The target was muconolactone delta-isomerase from Streptomyces.

Target sequence: MLSDPDESVSGMETAPTPDSGGEEHAVIAHFRLAGEGLGDADQRKLVYEAQRAMAAVTEEANVGEVDGNEFGGGKAVVYAYGPDADALFKVIEPILRGLPFRPAHVVLRRGDDASRVDL

Starting nanobody (VHH), numbered sequentially along the chain: QVQLVESGGGLVQAGGSLRLSCAASGFPVRNYNMYWYRQAPGKEREWVAAIYFFDNGPEYADSVKGRFTISRDNAKNTVYLQMNSLKPEDTAVYYCYVRERGGYWGQGTQVTVSA

Structure prediction before any mutation:
Amino acid sequence: MLSDPDESVSGMETAPTPDSGGEEHAVIAHFRLAGEGLGDADQRKLVYEAQRAMAAVTEEANVGEVDGNEFGGGKAVVYAYGPDADALFKVIEPILRGLPFRPAHVVLRRGDDASRVDL
Amino acid sequence: QVQLVESGGGLVQAGGSLRLSCAASGFPVRNYNMYWYRQAPGKEREWVAAIYFFDNGPEYADSVKGRFTISRDNAKNTVYLQMNSLKPEDTAVYYCYVRERGGYWGQGTQVTVSA
Repeated sequence: MLSDPDESVSGMETAPTPDSGGEEHAVIAHFRLAGEGLGDADQRKLVYEAQRAMAAVTEEANVGEVDGNEFGGGKAVVYAYGPDADALFKVIEPILRGLPFRPAHVVLRRGDDASRVDL
Repeated sequence: QVQLVESGGGLVQAGGSLRLSCAASGFPVRNYNMYWYRQAPGKEREWVAAIYFFDNGPEYADSVKGRFTISRDNAKNTVYLQMNSLKPEDTAVYYCYVRERGGYWGQGTQVTVSA
């Protein structure tokens, strides 16, 4: 982590109570950035803008919430959670596919079951 | 409740090796992206390594690539950081971290590398 915790890529604004883990679904999007490390400012800005757009659509559709992101090793990873990963992914998929970073994939975690969708 | 407990830190000479452990409870490590961070005195906490859930290879900071290896043991619910060819600039408190609903940190374990 390179910056002030207030601007951390971890997205620590609203920490929830610890959850039960395996009952909640997750949609975890992985993007390979050009170059190494944390990406450049323009790349990070695109990810943050997509995150904001995803947060808006997930809240409006009541399918979950976007939790945050991690940057490192030339990757950006975006985390979202909800009761149904398929419903959540359907809502945010157009935004994820609009990001220009490749290769990219999404992991849908449904408890112990998981699947991968290449973008 | 999520808990992460690091161990395995200590004093070691440059060129030496250490293996850090992060014992997790409250969630199965096999299903989550797990991270190591470190913080040297007077510096900001920095990302070191990540091991990803579901068929993603691990990633490393450039400063440790080729020397450090992150791994997990699902039966022991533990994540490891094998640190080889240690350098004085690796001196730091090492933290285990899981990204789940805003993230959870361990208490850290001190690694001191003498010249």

All structures and binding effects were computational predictions, not experimental measurements.

The first trial changed CDR3 arginine 99 to serine. Arg99 had formed salt bridges with the target's Asp67 and Glu70. In predicted binding, this was a step backward from the parent, the best design so far. Ser99 hydrogen-bonded to target Tyr79 in a shifted pose, but probably could not replace a positive charge between two acids.

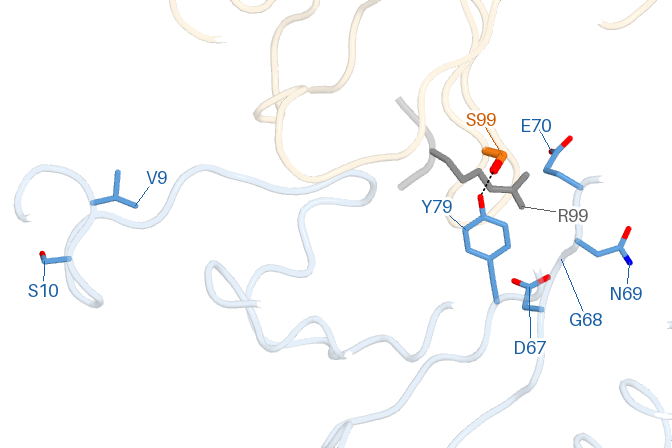
Arginine 99 to serine near target Asp67, Glu70 and Tyr79, with the old side chain gray, the new one orange and target residues blue. In every panel, a dashed line is a polar contact in that particular model; some don't hold up in repeat predictions, and the text doesn't count them.

CDR1 asparagine 33, hydrogen-bonded to target Tyr79, was changed to threonine. Computed affinity fell sharply. Thr33 only grazed target His30 and Tyr79, and the binder also lost hydrogen bonds to Tyr81 and Arg109. The shorter, branched side chain apparently could not hold the bond to Tyr79.

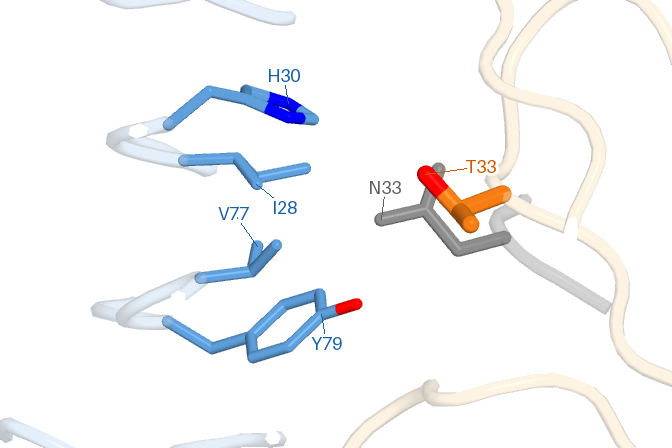
Asparagine 33 to threonine, near target His30 and Tyr79.

CDR1 asparagine 31 to glutamate came with CDR3 glycine 103 to tryptophan. The Asn31 backbone had hydrogen-bonded to target Arg109, while Gly103 had no stable contact. The model suggested that binding would be compromised. Glu31 lost that bond and lay near target Asp112, possibly an unfavorable pairing of acids, while Trp103 touched target Ser3. Either substitution could have been responsible.

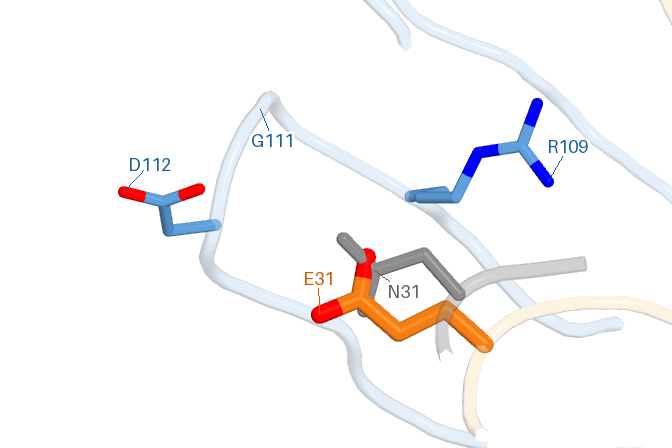
Asparagine 31 to glutamate, near target Arg109 and Asp112.

CDR3 tyrosine 97, hydrogen-bonded to target Glu70, was changed to glutamate. Under this substitution, predicted binding was worse. Glu97 found no lasting partner, the pose moved, and binder Asn33 and Tyr35 lost their bonds to target Tyr79. Repulsion from Glu70 was a likely cause.

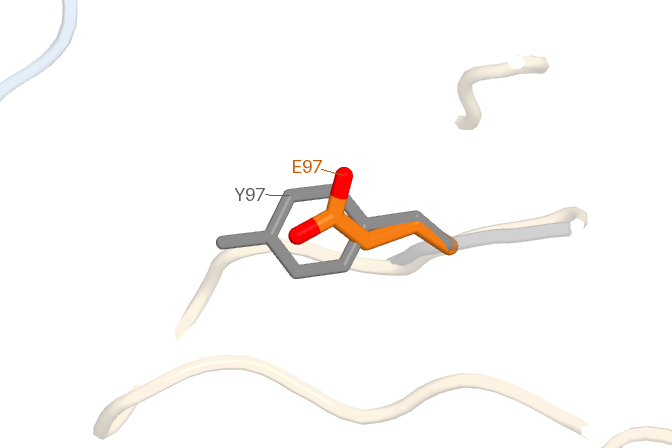
Tyrosine 97 to glutamate, with the parent overlaid on the new pose.

Asparagine 33 to aspartate was paired with CDR2 phenylalanine 54 to tyrosine. On the target, Asn33 had bonded to Tyr79, and Phe54 had rested against Val107, Ala114, Ser115 and Arg116. When both were introduced, modelled binding improved, and this design became the parent. Asp33 kept the Tyr79 bond and added packing, Tyr54 kept all those contacts except Arg116, and binder Tyr52 reached target Val77. A closer fit may have helped, though neither substitution was tested alone.

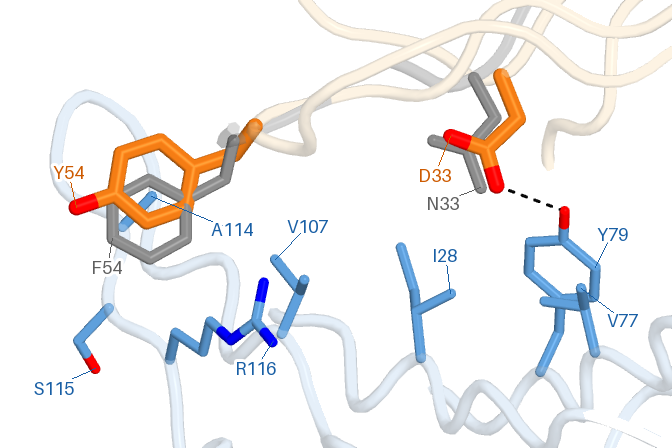
Asparagine 33 to aspartate and phenylalanine 54 to tyrosine, near target Tyr79, Val107 and Ala114.

CDR2 phenylalanine 53, which lay against target Val107, Arg109 and Ala114, was changed to aspartate. For predicted binding, this was a large step backward. Asp53 formed a salt bridge with Arg109, which seemingly did not repay the lost packing of the ring.

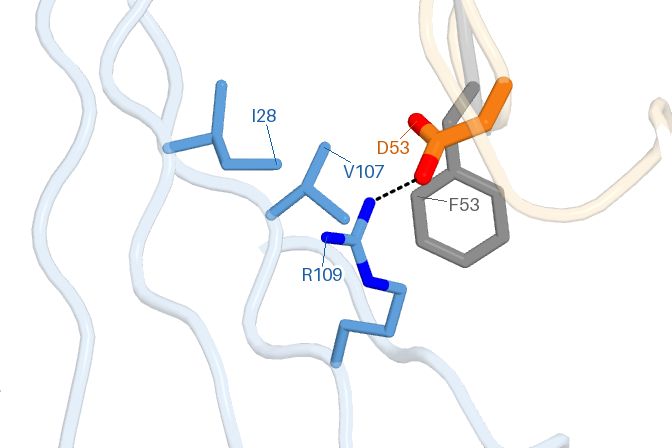
Phenylalanine 53 to aspartate near target Val107 and Arg109, with the parent overlaid on the new pose.

CDR1 phenylalanine 27 to valine accompanied arginine 99 to phenylalanine. Phe27 had no consistent contact, whereas Arg99 paired with target Asp67 and Glu70. Computed affinity dropped steeply. Val27 stayed off the interface, and Phe99 covered target Gly68, Glu70 and Tyr79 without salt bridges. As with serine, the missing charge was the likely problem, though Val27 may have contributed.

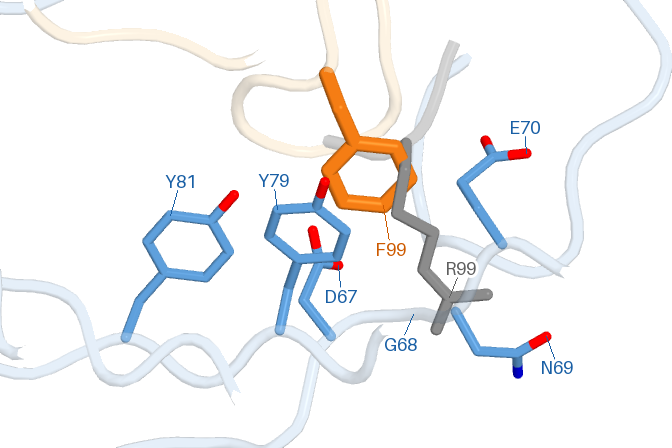
Arginine 99 to phenylalanine, near target Asp67, Glu70 and Tyr79.

CDR1 tyrosine 35 to alanine was combined with phenylalanine 53 to leucine. Tyr35 had touched target Glu70 and hydrogen-bonded to Tyr79, while Phe53 had covered the patch around target Val107. Binding was expected to be severely compromised. Ala35 lost both contacts, Leu53 no longer reached target Ala114, and the pose shifted. The smaller side chains probably left gaps.

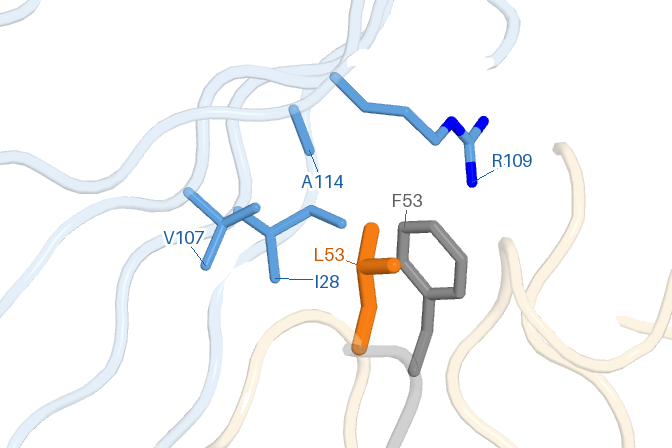
Phenylalanine 53 to leucine, near target Val107, Arg109 and Ala114.

Another trial changed tyrosine 35 to glutamate and tyrosine 97 to phenylalanine. These had hydrogen-bonded to target Tyr79 and Glu70, respectively. Under the pair, predicted binding was far worse. The complex could not be modelled reliably, so no contacts explained the result, although repulsion between the new acid and Glu70 was plausible.

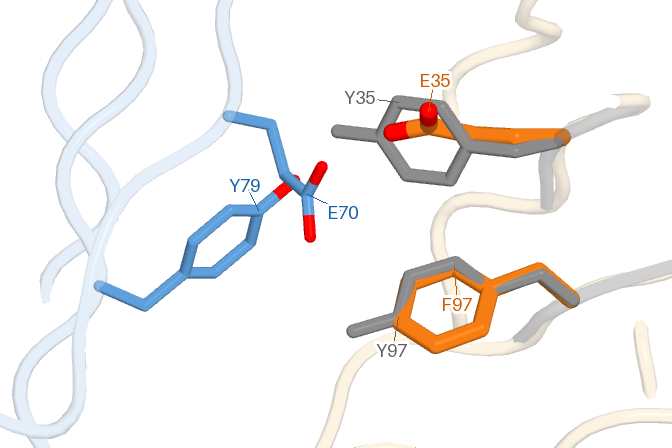
Tyrosine 35 to glutamate and tyrosine 97 to phenylalanine, overlaid on the parent's pose near target Glu70 and Tyr79.

CDR1 proline 28 to methionine was tried with tyrosine 35 to alanine. Only Tyr35 had steadily engaged the target, at Glu70 and Tyr79. When both were introduced, modelled binding weakened. Met28 found no partner, Ala35 hardly reached Glu70, and in a shifted pose binder Tyr97 and Arg99 lost their bonds to that acid. Tyr35 may therefore have supported its neighbors' contacts.

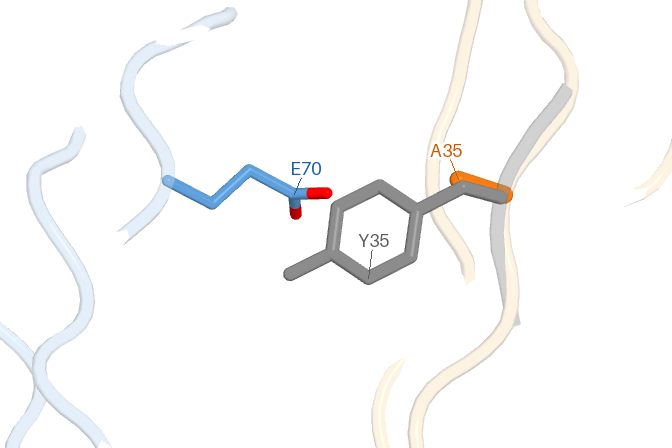
Tyrosine 35 to alanine near target Glu70, with the parent overlaid on the new pose.

Asparagine 31 to proline came with CDR2 glutamate 59 to aspartate. The Asn31 backbone had bonded to target Arg109, and Glu59 had formed a salt bridge with target Arg32. In predicted binding, this was a major setback. Both interactions survived and Asp59 added a bridge to target Lys75, but the pose moved and binder Phe53 left target Val107. The contacts did not clearly explain so large a loss.

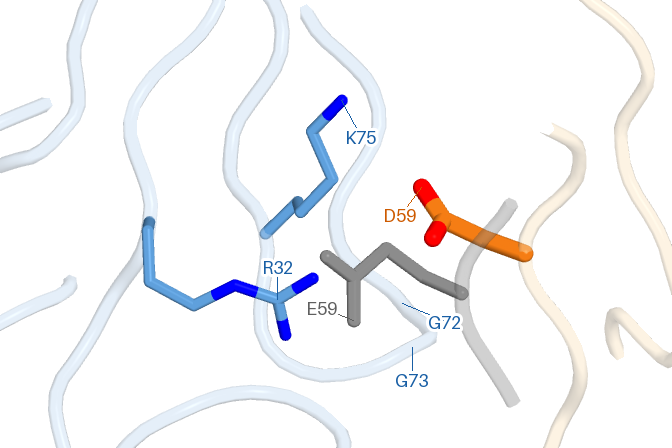
Glutamate 59 to aspartate, near target Arg32 and Lys75.

CDR3 glutamate 100, which in this parent only brushed target Tyr81, was changed to proline. Computed affinity rose, and the variant became the parent. Pro100 made little contact itself, but binder Arg99 gained a backbone hydrogen bond to Tyr81 and binder Arg30 paired with target Asp112, while binder Asp55 lost its polar contacts. Proline may have stiffened the loop or relieved repulsion from this acidic surface.

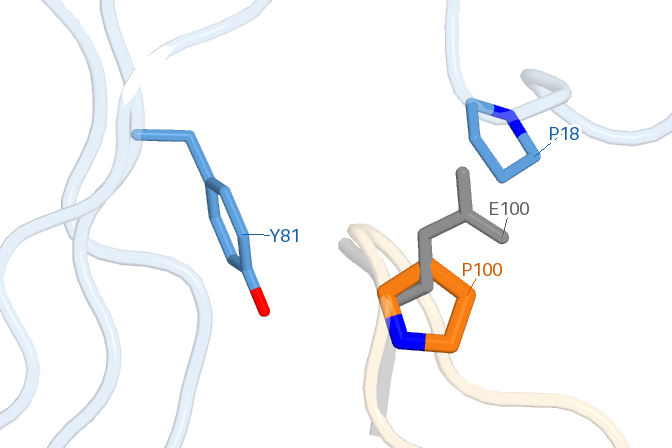
Glutamate 100 to proline near target Pro18 and Tyr81, with the parent overlaid on the new pose.

Tyrosine 35 to leucine was paired with tyrosine 54 to glutamine. Tyr35 had engaged target Glu70 and Tyr79, and Tyr54 the target surface around Val107 and Ala114. The model suggested that binding would suffer greatly. No dependable pose emerged, so lost aromatic packing remained only a possible explanation.

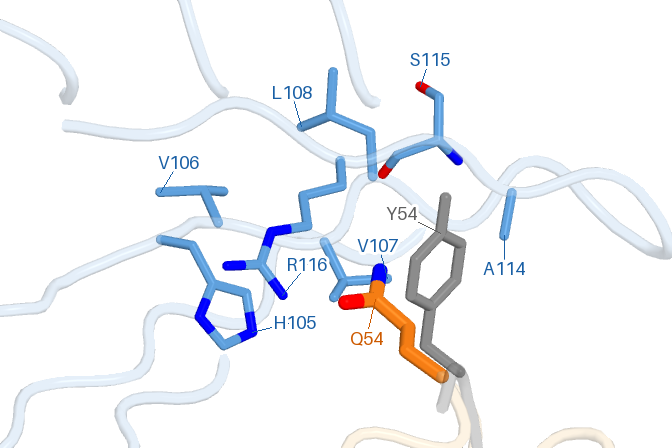
Tyrosine 54 to glutamine, overlaid on the parent's pose near target Val107, Ala114 and Arg116.

CDR3 tyrosine 104, which had no stable target contact, was changed to phenylalanine. Predicted binding was essentially unaffected, and the parent was kept. Phe104 made no lasting contact either, suggesting that the hydroxyl contributed little.

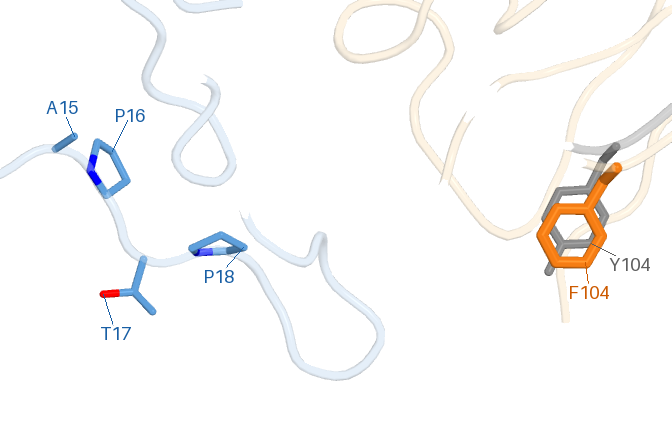
Tyrosine 104 to phenylalanine, with target Ala15 through Pro18.

Glutamate 59, which paired with target Arg32 and lay against Lys75, was changed to glutamine. When this was introduced, modelled binding weakened. Gln59 still touched Lys75, but a hydrogen bond replaced the salt bridge. Since the two side chains are similar in size, the charge probably mattered.

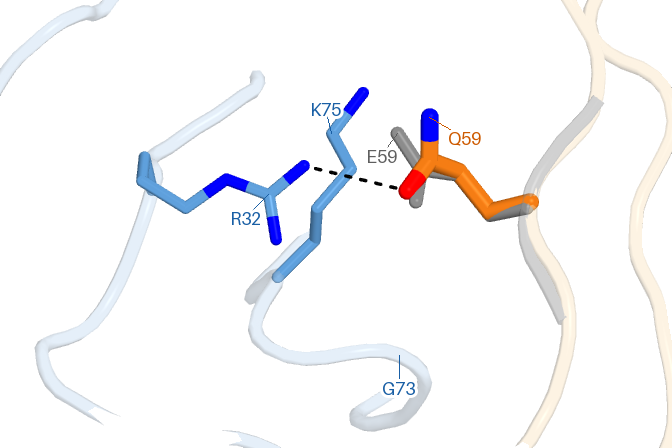
Glutamate 59 to glutamine, near target Arg32 and Lys75.

CDR1 tyrosine 32 to leucine accompanied tyrosine 104 to tryptophan. Tyr32 had leaned on target Arg109, while Tyr104 had no steady partner. In predicted binding, this was neither a gain nor a loss, and the parent stayed. In a shifted pose, Leu32 only skimmed Arg109 and Trp104 lay along target Ala15 through Pro18. The effects may have cancelled, or both been small.

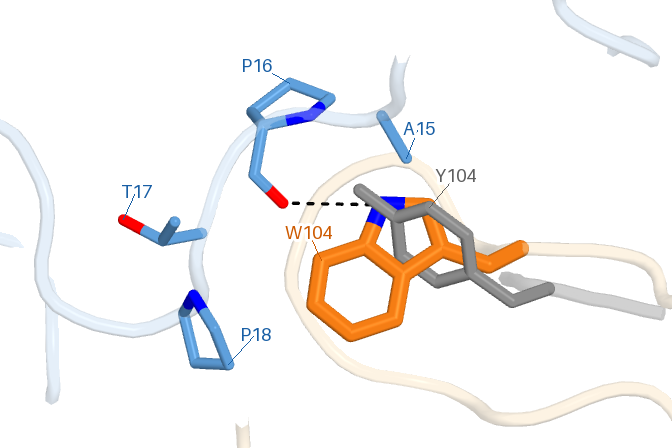
Tyrosine 104 to tryptophan, with target Ala15 through Pro18.

Glutamate 59 to lysine was combined with tyrosine 97 to phenylalanine. Glu59 had paired with target Arg32, and in this parent Tyr97 only grazed target Glu70. Computed affinity fell. Phe97 kept that faint contact, while Lys59 put a positive charge beside Arg32, making repulsion the likelier cause.

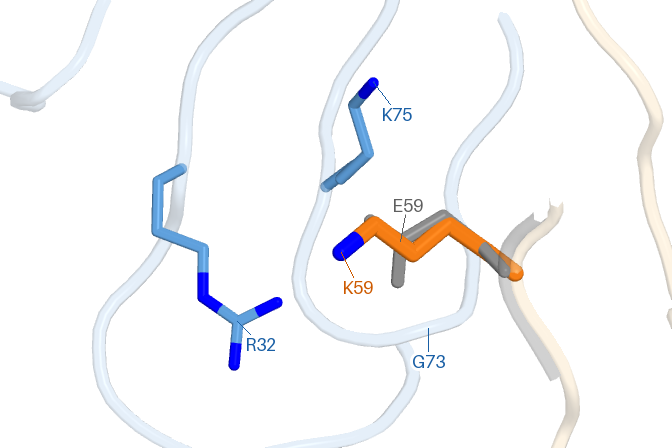
Glutamate 59 to lysine, near target Arg32 and Lys75.

Proline 28 to threonine came with tyrosine 32 to histidine. Pro28 had no persistent contact, and Tyr32 had rested against target Arg109. The model indicated that binding would improve, and both were kept. Thr28 lightly touched target Glu23, His32 hydrogen-bonded to Arg109, and the backbone of binder Arg101 bonded to target Asp67. The new hydrogen bonds may have helped, but neither substitution was isolated.

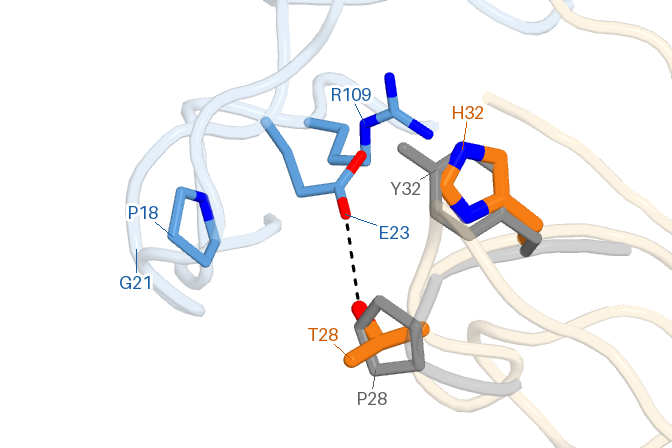
Proline 28 to threonine and tyrosine 32 to histidine, near target Glu23 and Arg109.

This design, carrying Thr28, His32, Asp33, Tyr54 and Pro100, was the best overall. It had a confidently modelled interface and was predicted to bind far better than the starting nanobody.

Final sequence: QVQLVESGGGLVQAGGSLRLSCAASGFTVRNHDMYWYRQAPGKEREWVAAIYFYDNGPEYADSVKGRFTISRDNAKNTVYLQMNSLKPEDTAVYYCYVRPRGGYWGQGTQVTVSA

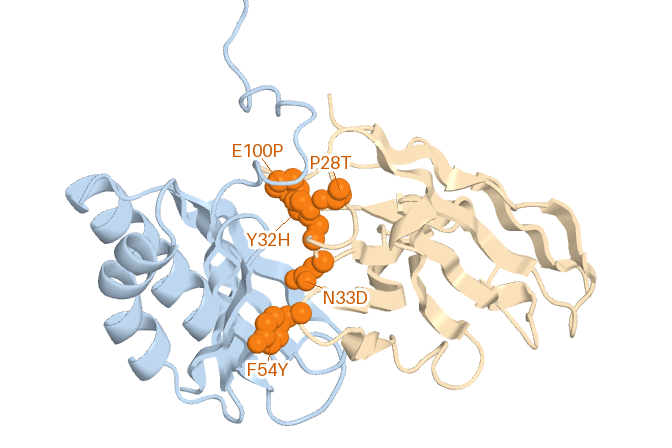
The final complex, with the target pale blue, the binder pale orange and the substituted side chains as orange spheres.

The predictions favored a binder that matched the charges on the target's strands: Arg99 against target Asp67 and Glu70, and Glu59 against target Arg32. They also favored aromatic rings at binder positions 53 and 54 over target Val107 and Ala114, and hydrogen bonds from binder Asp33, Tyr35 and Tyr97 around target Tyr79 and Glu70. Proline suited binder position 100, and Thr28 and His32 were favored as a pair. The changes to avoid were removing the charge at 59 or 99, placing threonine at 33 or an acid at 97, and giving up the rings at 35 or 53, even for a new salt bridge.